Antibody variants against the OmpA-like domain of Shigella flexneri outer membrane protein A

The target is the OmpA-like domain of Shigella flexneri outer membrane protein A: VQTKHFTLKSDVLFNFNKATLKPEGQAALDQLYSQLSNLDPKDGSVVVLGYTDRIGSDAYNQGLSERRAQSVVDYLISKGIPADKISARGMGESNPVTGNTCDNVKQRAALIDCLAPDRRVEIEVKGIK

The starting antibody Fv, numbered sequentially along each chain, is: VH: QVQLVQSGAEVKKPGASVKVSCKAFGYTSTSSNMHWVRQAPGQGLEWVGWISFKGDYKNYAQKFQGRVTMTRDTSISTAYMELSRLRSDDTAVYYCARIRFFSNSLDIWGQGTMVTVSS VL: DIQMTQSPSSVSASVGDRVTIACRASESIYNNLNWYQQRPGKAPQLLIYAASKLASGVPSRFSGSGSGTDFTLTINSLQPEDFATYYCQQTFNAPYTFGGGTKLEIK

All structures and outcomes here are computed predictions of the binding interface, not measurements.

The first mutant combines heavy-chain F53T with light-chain Y30I, and it ranks worse than the start. The threonine hydrogen-bonds to target D84, which the phenylalanine only grazed, while the isoleucine keeps the tyrosine's contacts with target Q31 and S34 and adds D30. Elsewhere, hydrogen bonds disappear between heavy-chain N104 and target Y33, and between light-chain N31 and target N38. Those losses may outweigh the local gains.

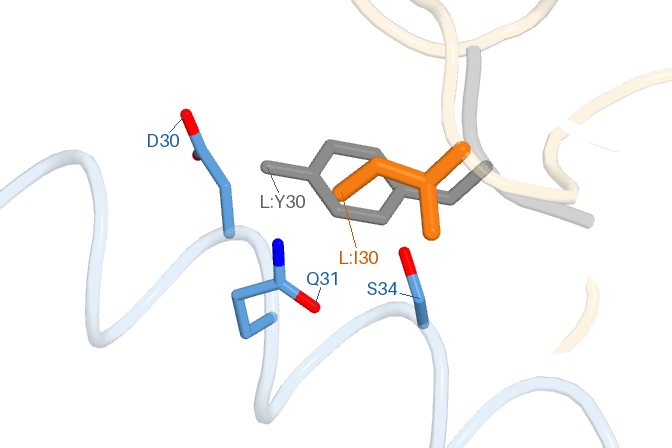
Light-chain Y30I is shown with the old side chain in gray, the new one in orange, and target D30, Q31 and S34 in blue. Throughout, dashed lines are the polar contacts of just the one model drawn; the text counts only contacts that most of the models share.

With light-chain Y30N and F92R, predicted affinity falls. The asparagine hydrogen-bonds to target S34 but gives up Q31. The arginine, in CDR-L3, keeps the backbone hydrogen bond to target K79 and forms a salt bridge with D30. It also brings a positive charge close to that lysine, which may cancel the benefit, though either substitution could be responsible.

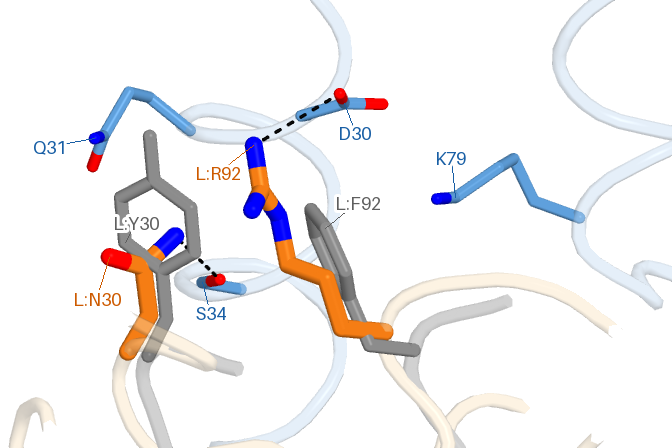
Light-chain F92R and Y30N appear with target D30, Q31, S34 and K79.

Heavy-chain S52G and K58I together rank about the same as the start. Neither CDR-H2 position makes a lasting contact with the target before or after, which probably explains the tolerance.

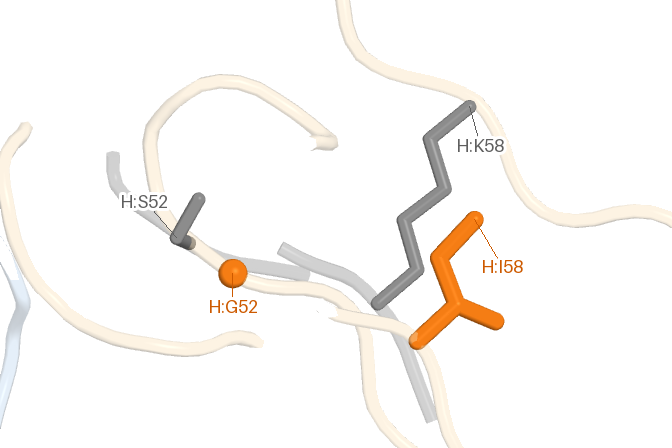
Heavy-chain S52G and K58I are shown, with no target residue near enough to draw.

Heavy-chain S105A leaves predicted affinity essentially unchanged. This CDR-H3 residue has no stable partner on the target as serine or as alanine. Some light-chain contacts with target S37 and N38 fade while CDR-H1 picks up K42 and D84, and the start remains the best design so far.

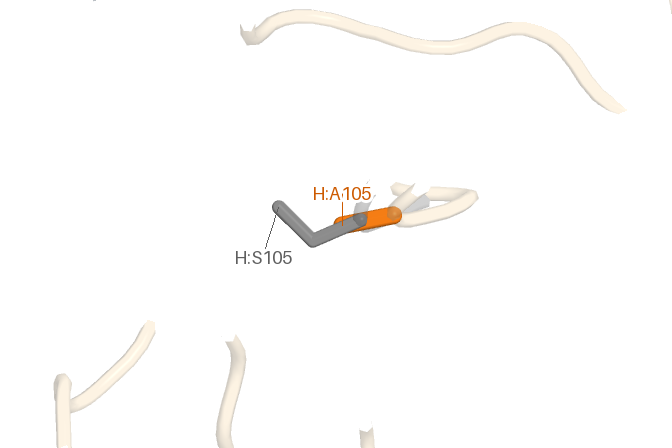
Heavy-chain S105A is shown, with no target residue in drawing range.

For light-chain Y30G with N93H, the predicted effect is neutral. Histidine preserves the asparagine's hydrogen bond to target K79, while glycine gives up the tyrosine's packing against Q31 and S34. An aromatic ring at light-chain position 30 therefore seems dispensable, at least in this pairing.

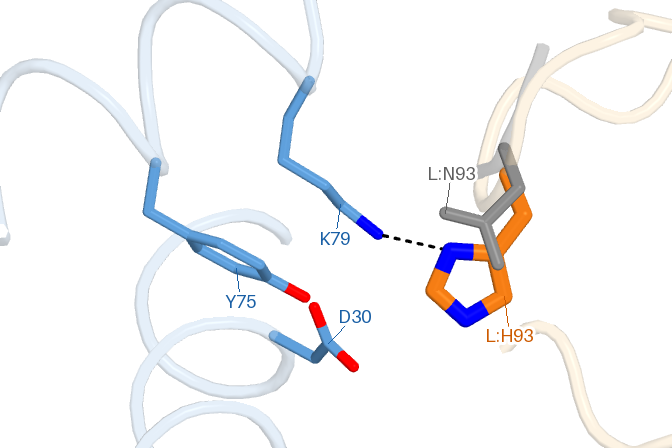
Light-chain N93H appears with target D30, Y75 and K79.

Light-chain N32V is predicted to bind better and becomes the best design so far. The CDR-L1 asparagine hydrogen-bonds to S34 and S37 on a target helix, whereas valine simply rests against S34. Nearby, target Y33 gains a hydrogen bond from the backbone of light-chain T91 and packing from light-chain F92. A compact nonpolar side chain may let the light chain settle against this helix better than the polar one does.

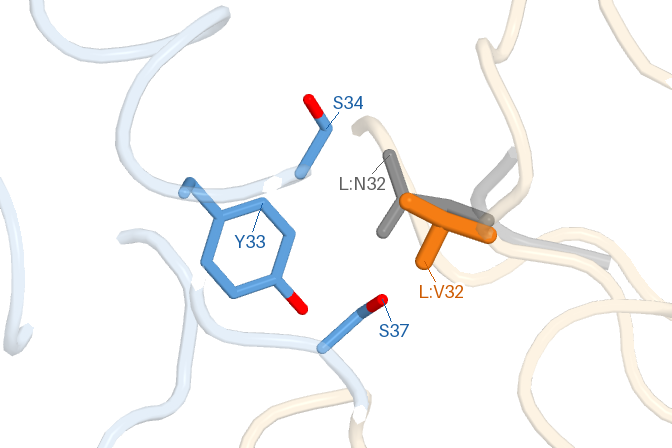
Light-chain N32V is drawn beside target Y33, S34 and S37.

On that background, heavy-chain S32L ranks about the same and is not kept. The leucine reaches from CDR-H1 to target P82, where serine has no regular contact, and heavy-chain K54 gains a salt bridge with target D84. Heavy-chain F102 and N104 lose their packing against target I81 and G80, respectively, so the changes may balance.

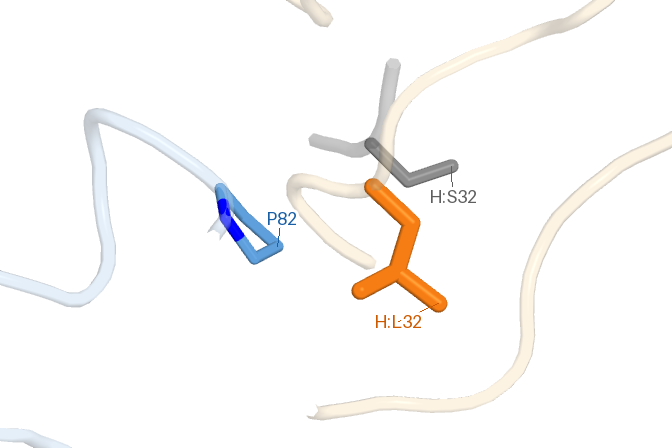
Heavy-chain S32L is shown next to target P82.

Pairing heavy-chain F101Y with light-chain V32Q has a negative predicted effect. The phenylalanine only brushes target D40 and P41, while the tyrosine lies against G44, P82 and K85 and hydrogen-bonds to the G44 backbone. The glutamine trades valine's packing for a hydrogen bond to target S37, and heavy-chain N33 loses its bond to the target G80 backbone. That loss, or the return of a polar residue at light-chain position 32, could be the cost.

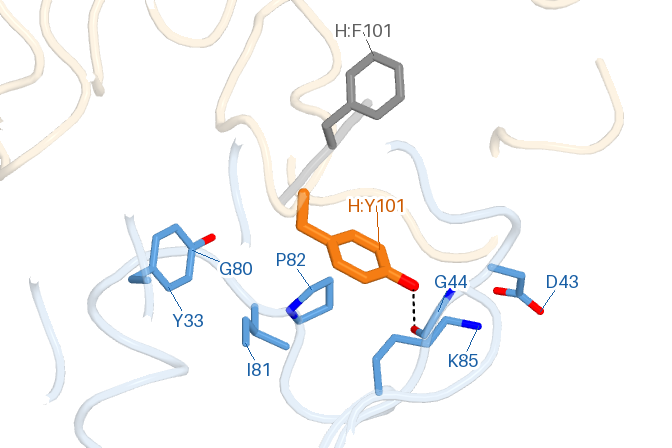
Heavy-chain F101Y appears among target residues including G44, G80, P82 and K85.

Heavy-chain Y57R makes no appreciable difference to predicted affinity. The tyrosine lies against target I77 and A83; arginine keeps I77, lets go of A83 and forms a salt bridge with D74. This looks like an even exchange of packing for charge pairing, and the tyrosine stays.

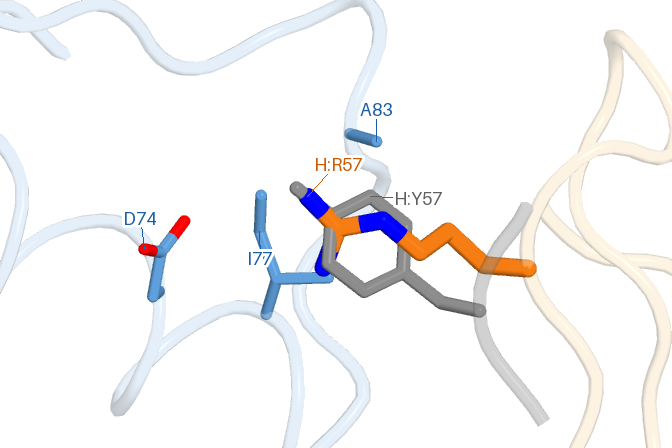
Heavy-chain Y57R is drawn with target D74, I77 and A83.

The mutant carrying heavy-chain N33Y and N104L ranks far worse than the best design so far. The tyrosine replaces a hydrogen bond to the target G80 backbone with bonds to the backbone of I81 and A83, while heavy-chain Y57 loses target I77 and A83. The leucine still touches target G80 but cannot make the asparagine's hydrogen bonds to Y33 and the K79 backbone. Small polar side chains probably suit this stretch, though the two effects cannot be separated.

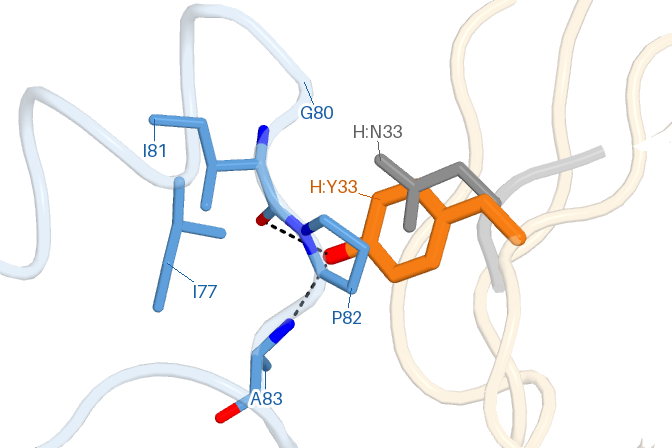
Heavy-chain N33Y is shown with target I77, G80, I81, P82 and A83.

Heavy-chain W50Y with light-chain F92Y is predicted to bind far worse. Before the change, the tryptophan sits against target S78 and G80, and the phenylalanine against D30 and Y33. The mutant cannot be placed reliably on the target, so there are no trustworthy new contacts to explain the drop.

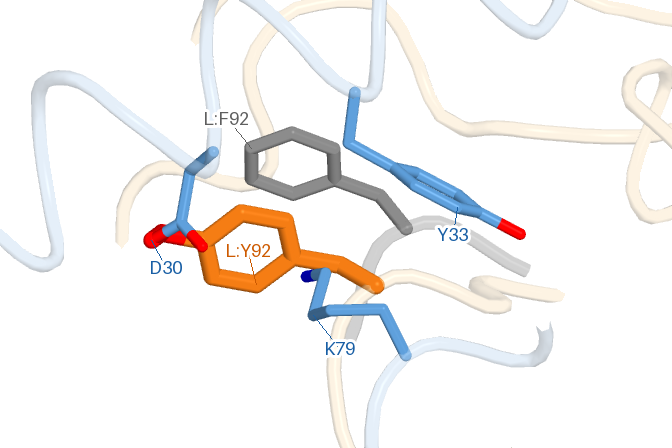
Light-chain F92Y appears with target D30, Y33 and K79.

With light-chain Y30L and A94P, predicted affinity rises, and both join light-chain V32 in the best design so far. Leucine keeps the tyrosine's contacts with target Q31 and S34 and adds D30. Proline just grazes target S78, where alanine has no lasting contact, and it may stiffen CDR-L3. Isoleucine reaches the same residues as leucine in a mutant that ranks worse, so that packing alone does not establish the cause.

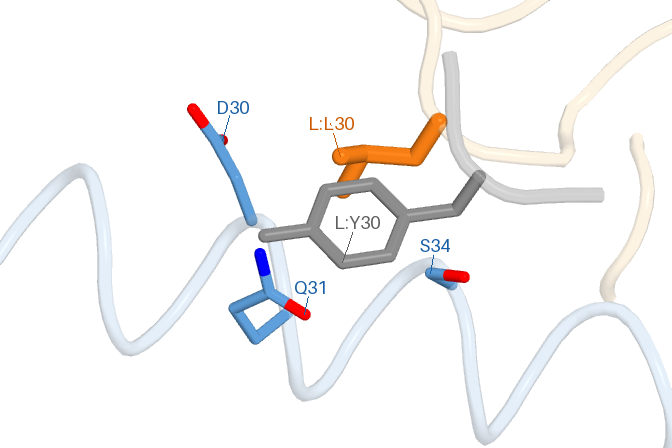
Light-chain Y30L is drawn beside target D30, Q31 and S34.

Heavy-chain F53Y with light-chain V32P ranks worse than this new design. Either aromatic ring rests on target D84. Valine here contacts target Y33, S34 and S37, whereas proline misses S37 and also removes a backbone NH from CDR-L1. The proline is the likelier cause, but it is not tested alone.

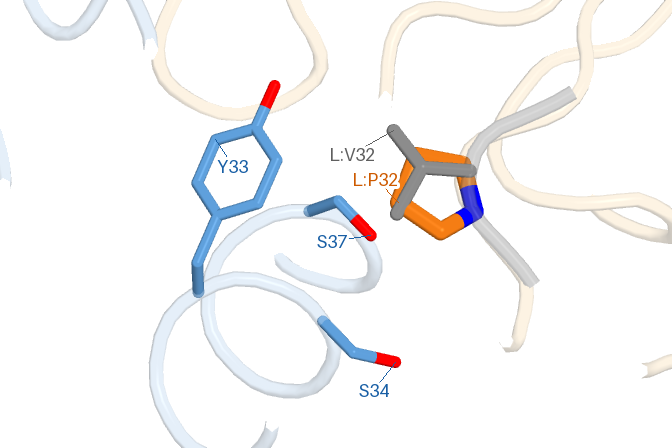
Light-chain V32P is shown with target Y33, S34 and S37.

The predicted effect of light-chain A50T with F92K is negative. The threonine, in CDR-L2, keeps alanine's contact with target N38 and adds a hydrogen bond to the S37 backbone, but light-chain N31 loses its bond to target N38. The lysine behaves like the earlier arginine, pairing with target D30 while sitting close to K79. The repeat suggests that positive charge fits poorly here, although both mutants carry a second substitution.

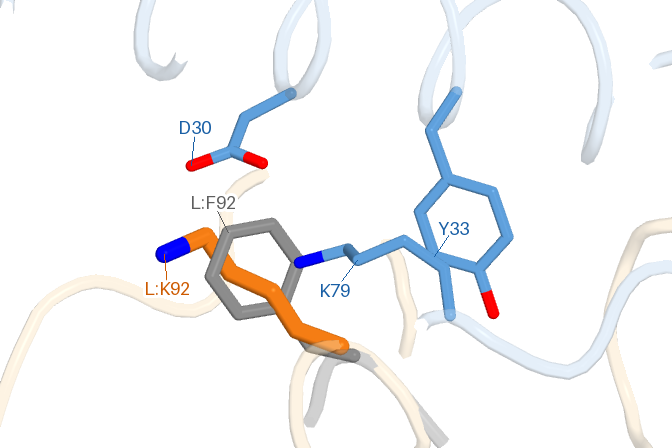
Light-chain F92K appears with target D30, Y33 and K79.

Light-chain N31M ranks level with the best design so far and is not carried forward. Hydrogen bonds to target S34, S37 and N38 give way to packing against N38, and heavy-chain R100 loses its salt bridge with target D40. New hydrogen bonds from CDR-H1 to target D43 and D84 may compensate.

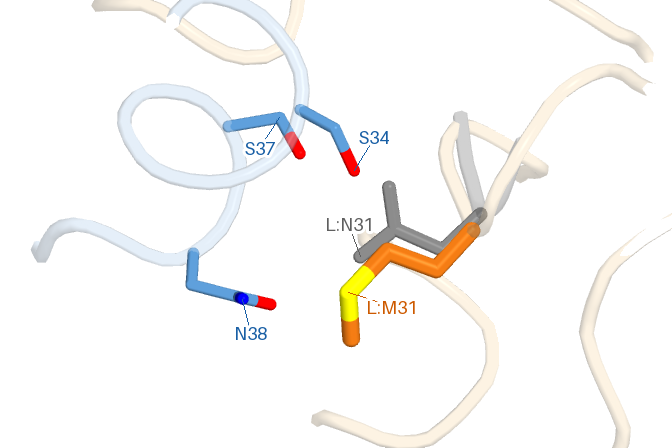
Light-chain N31M is drawn with target S34, S37 and N38.

Heavy-chain S32L with F101L is predicted to bind better, and both enter the best design so far. In CDR-H3, heavy-chain L101 keeps the phenylalanine's contacts with target P41, D43 and P82, and exchanges K85 for G44. Heavy-chain L32, much like the serine, only skims the target around P82. Since S32L alone is neutral on an earlier background, the gain plausibly comes from L101 fitting the target surface better, or from the two acting together.

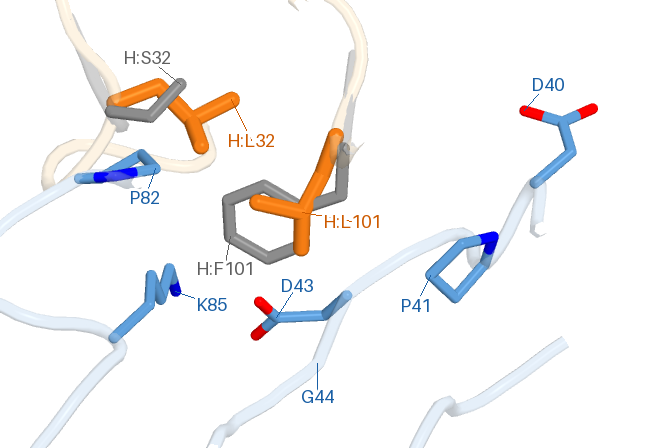
Heavy-chain F101L and S32L are shown with target D40, P41, D43, G44, P82 and K85.

With heavy-chain W50V, predicted affinity holds about steady. In this background the tryptophan only grazes target I77 and G80, and valine makes no lasting contact, so little direct packing is at stake. Heavy-chain N33 loses its bond to target G80, and heavy-chain K54 swaps its salt bridge with target D84 for a backbone hydrogen bond. The tryptophan is retained.

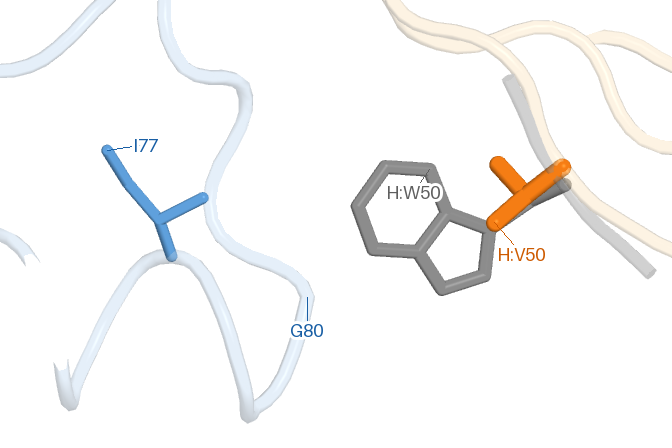
Heavy-chain W50V appears with target I77 and G80.

Light-chain F92M ranks about the same and is not adopted. Methionine preserves the packing against target D30 and the backbone hydrogen bond to K79, and it also touches Y33. A flexible, uncharged side chain can apparently stand in for the ring.

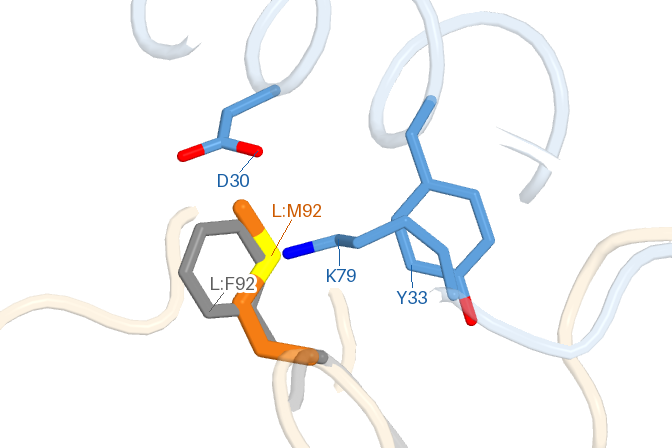
Light-chain F92M is drawn beside target D30, Y33 and K79.

The best design overall carries heavy-chain S32L and F101L with light-chain Y30L, N32V and A94P. It ranks far better than the start, and its interface is predicted with confidence.

Its sequence is: VH: QVQLVQSGAEVKKPGASVKVSCKAFGYTSTSLNMHWVRQAPGQGLEWVGWISFKGDYKNYAQKFQGRVTMTRDTSISTAYMELSRLRSDDTAVYYCARIRLFSNSLDIWGQGTMVTVSS VL: DIQMTQSPSSVSASVGDRVTIACRASESILNVLNWYQQRPGKAPQLLIYAASKLASGVPSRFSGSGSGTDFTLTINSLQPEDFATYYCQQTFNPPYTFGGGTKLEIK

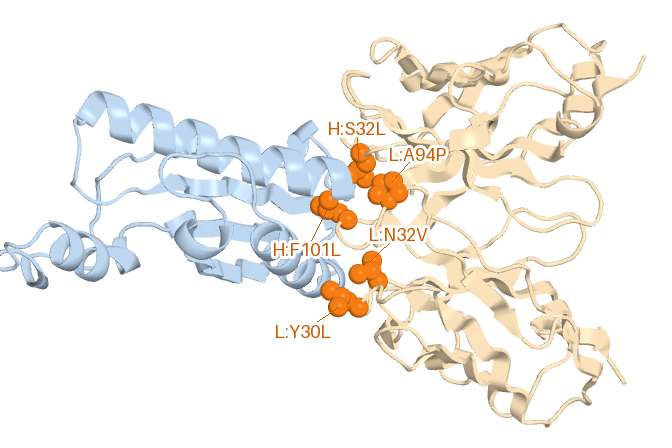
The whole final complex is shown with the target in pale blue, the binder in pale orange and the side chains that differ from the start as orange spheres.

Along the target helix from D30 to N38, the predictions favor modest nonpolar side chains. Valine at light-chain position 32 is the clearest case, being the only substitution that improves the ranking alone; glutamine and proline there appear in mutants that rank worse. Light-chain L30 is favored together with P94. Light-chain position 92 accepts phenylalanine or methionine, while arginine, lysine and tyrosine are best avoided, on the evidence of paired substitutions.

In CDR-H3, the favored design places heavy-chain L101, accompanied by L32 in CDR-H1, between target P41 and P82. Heavy-chain F102 sits among target L36, L39, P41, V46, I81 and V125 and looks like the hydrophobic anchor, although it is never varied. Heavy-chain R100 and K54 supply positive partners for target D40 and D84.

Around target Y33, K79 and G80, the predictions favor keeping the hydrogen-bonding side chains of heavy-chain N33 and N104 and light-chain N93 and Y96, with histidine tolerated in place of N93. The largest predicted losses come from replacing both heavy-chain asparagines with larger, less polar residues, and from putting tyrosine at both heavy-chain position 50 and light-chain position 92. An added hydrogen bond or salt bridge is a poor guide by itself, since mutants that gain one often rank no better.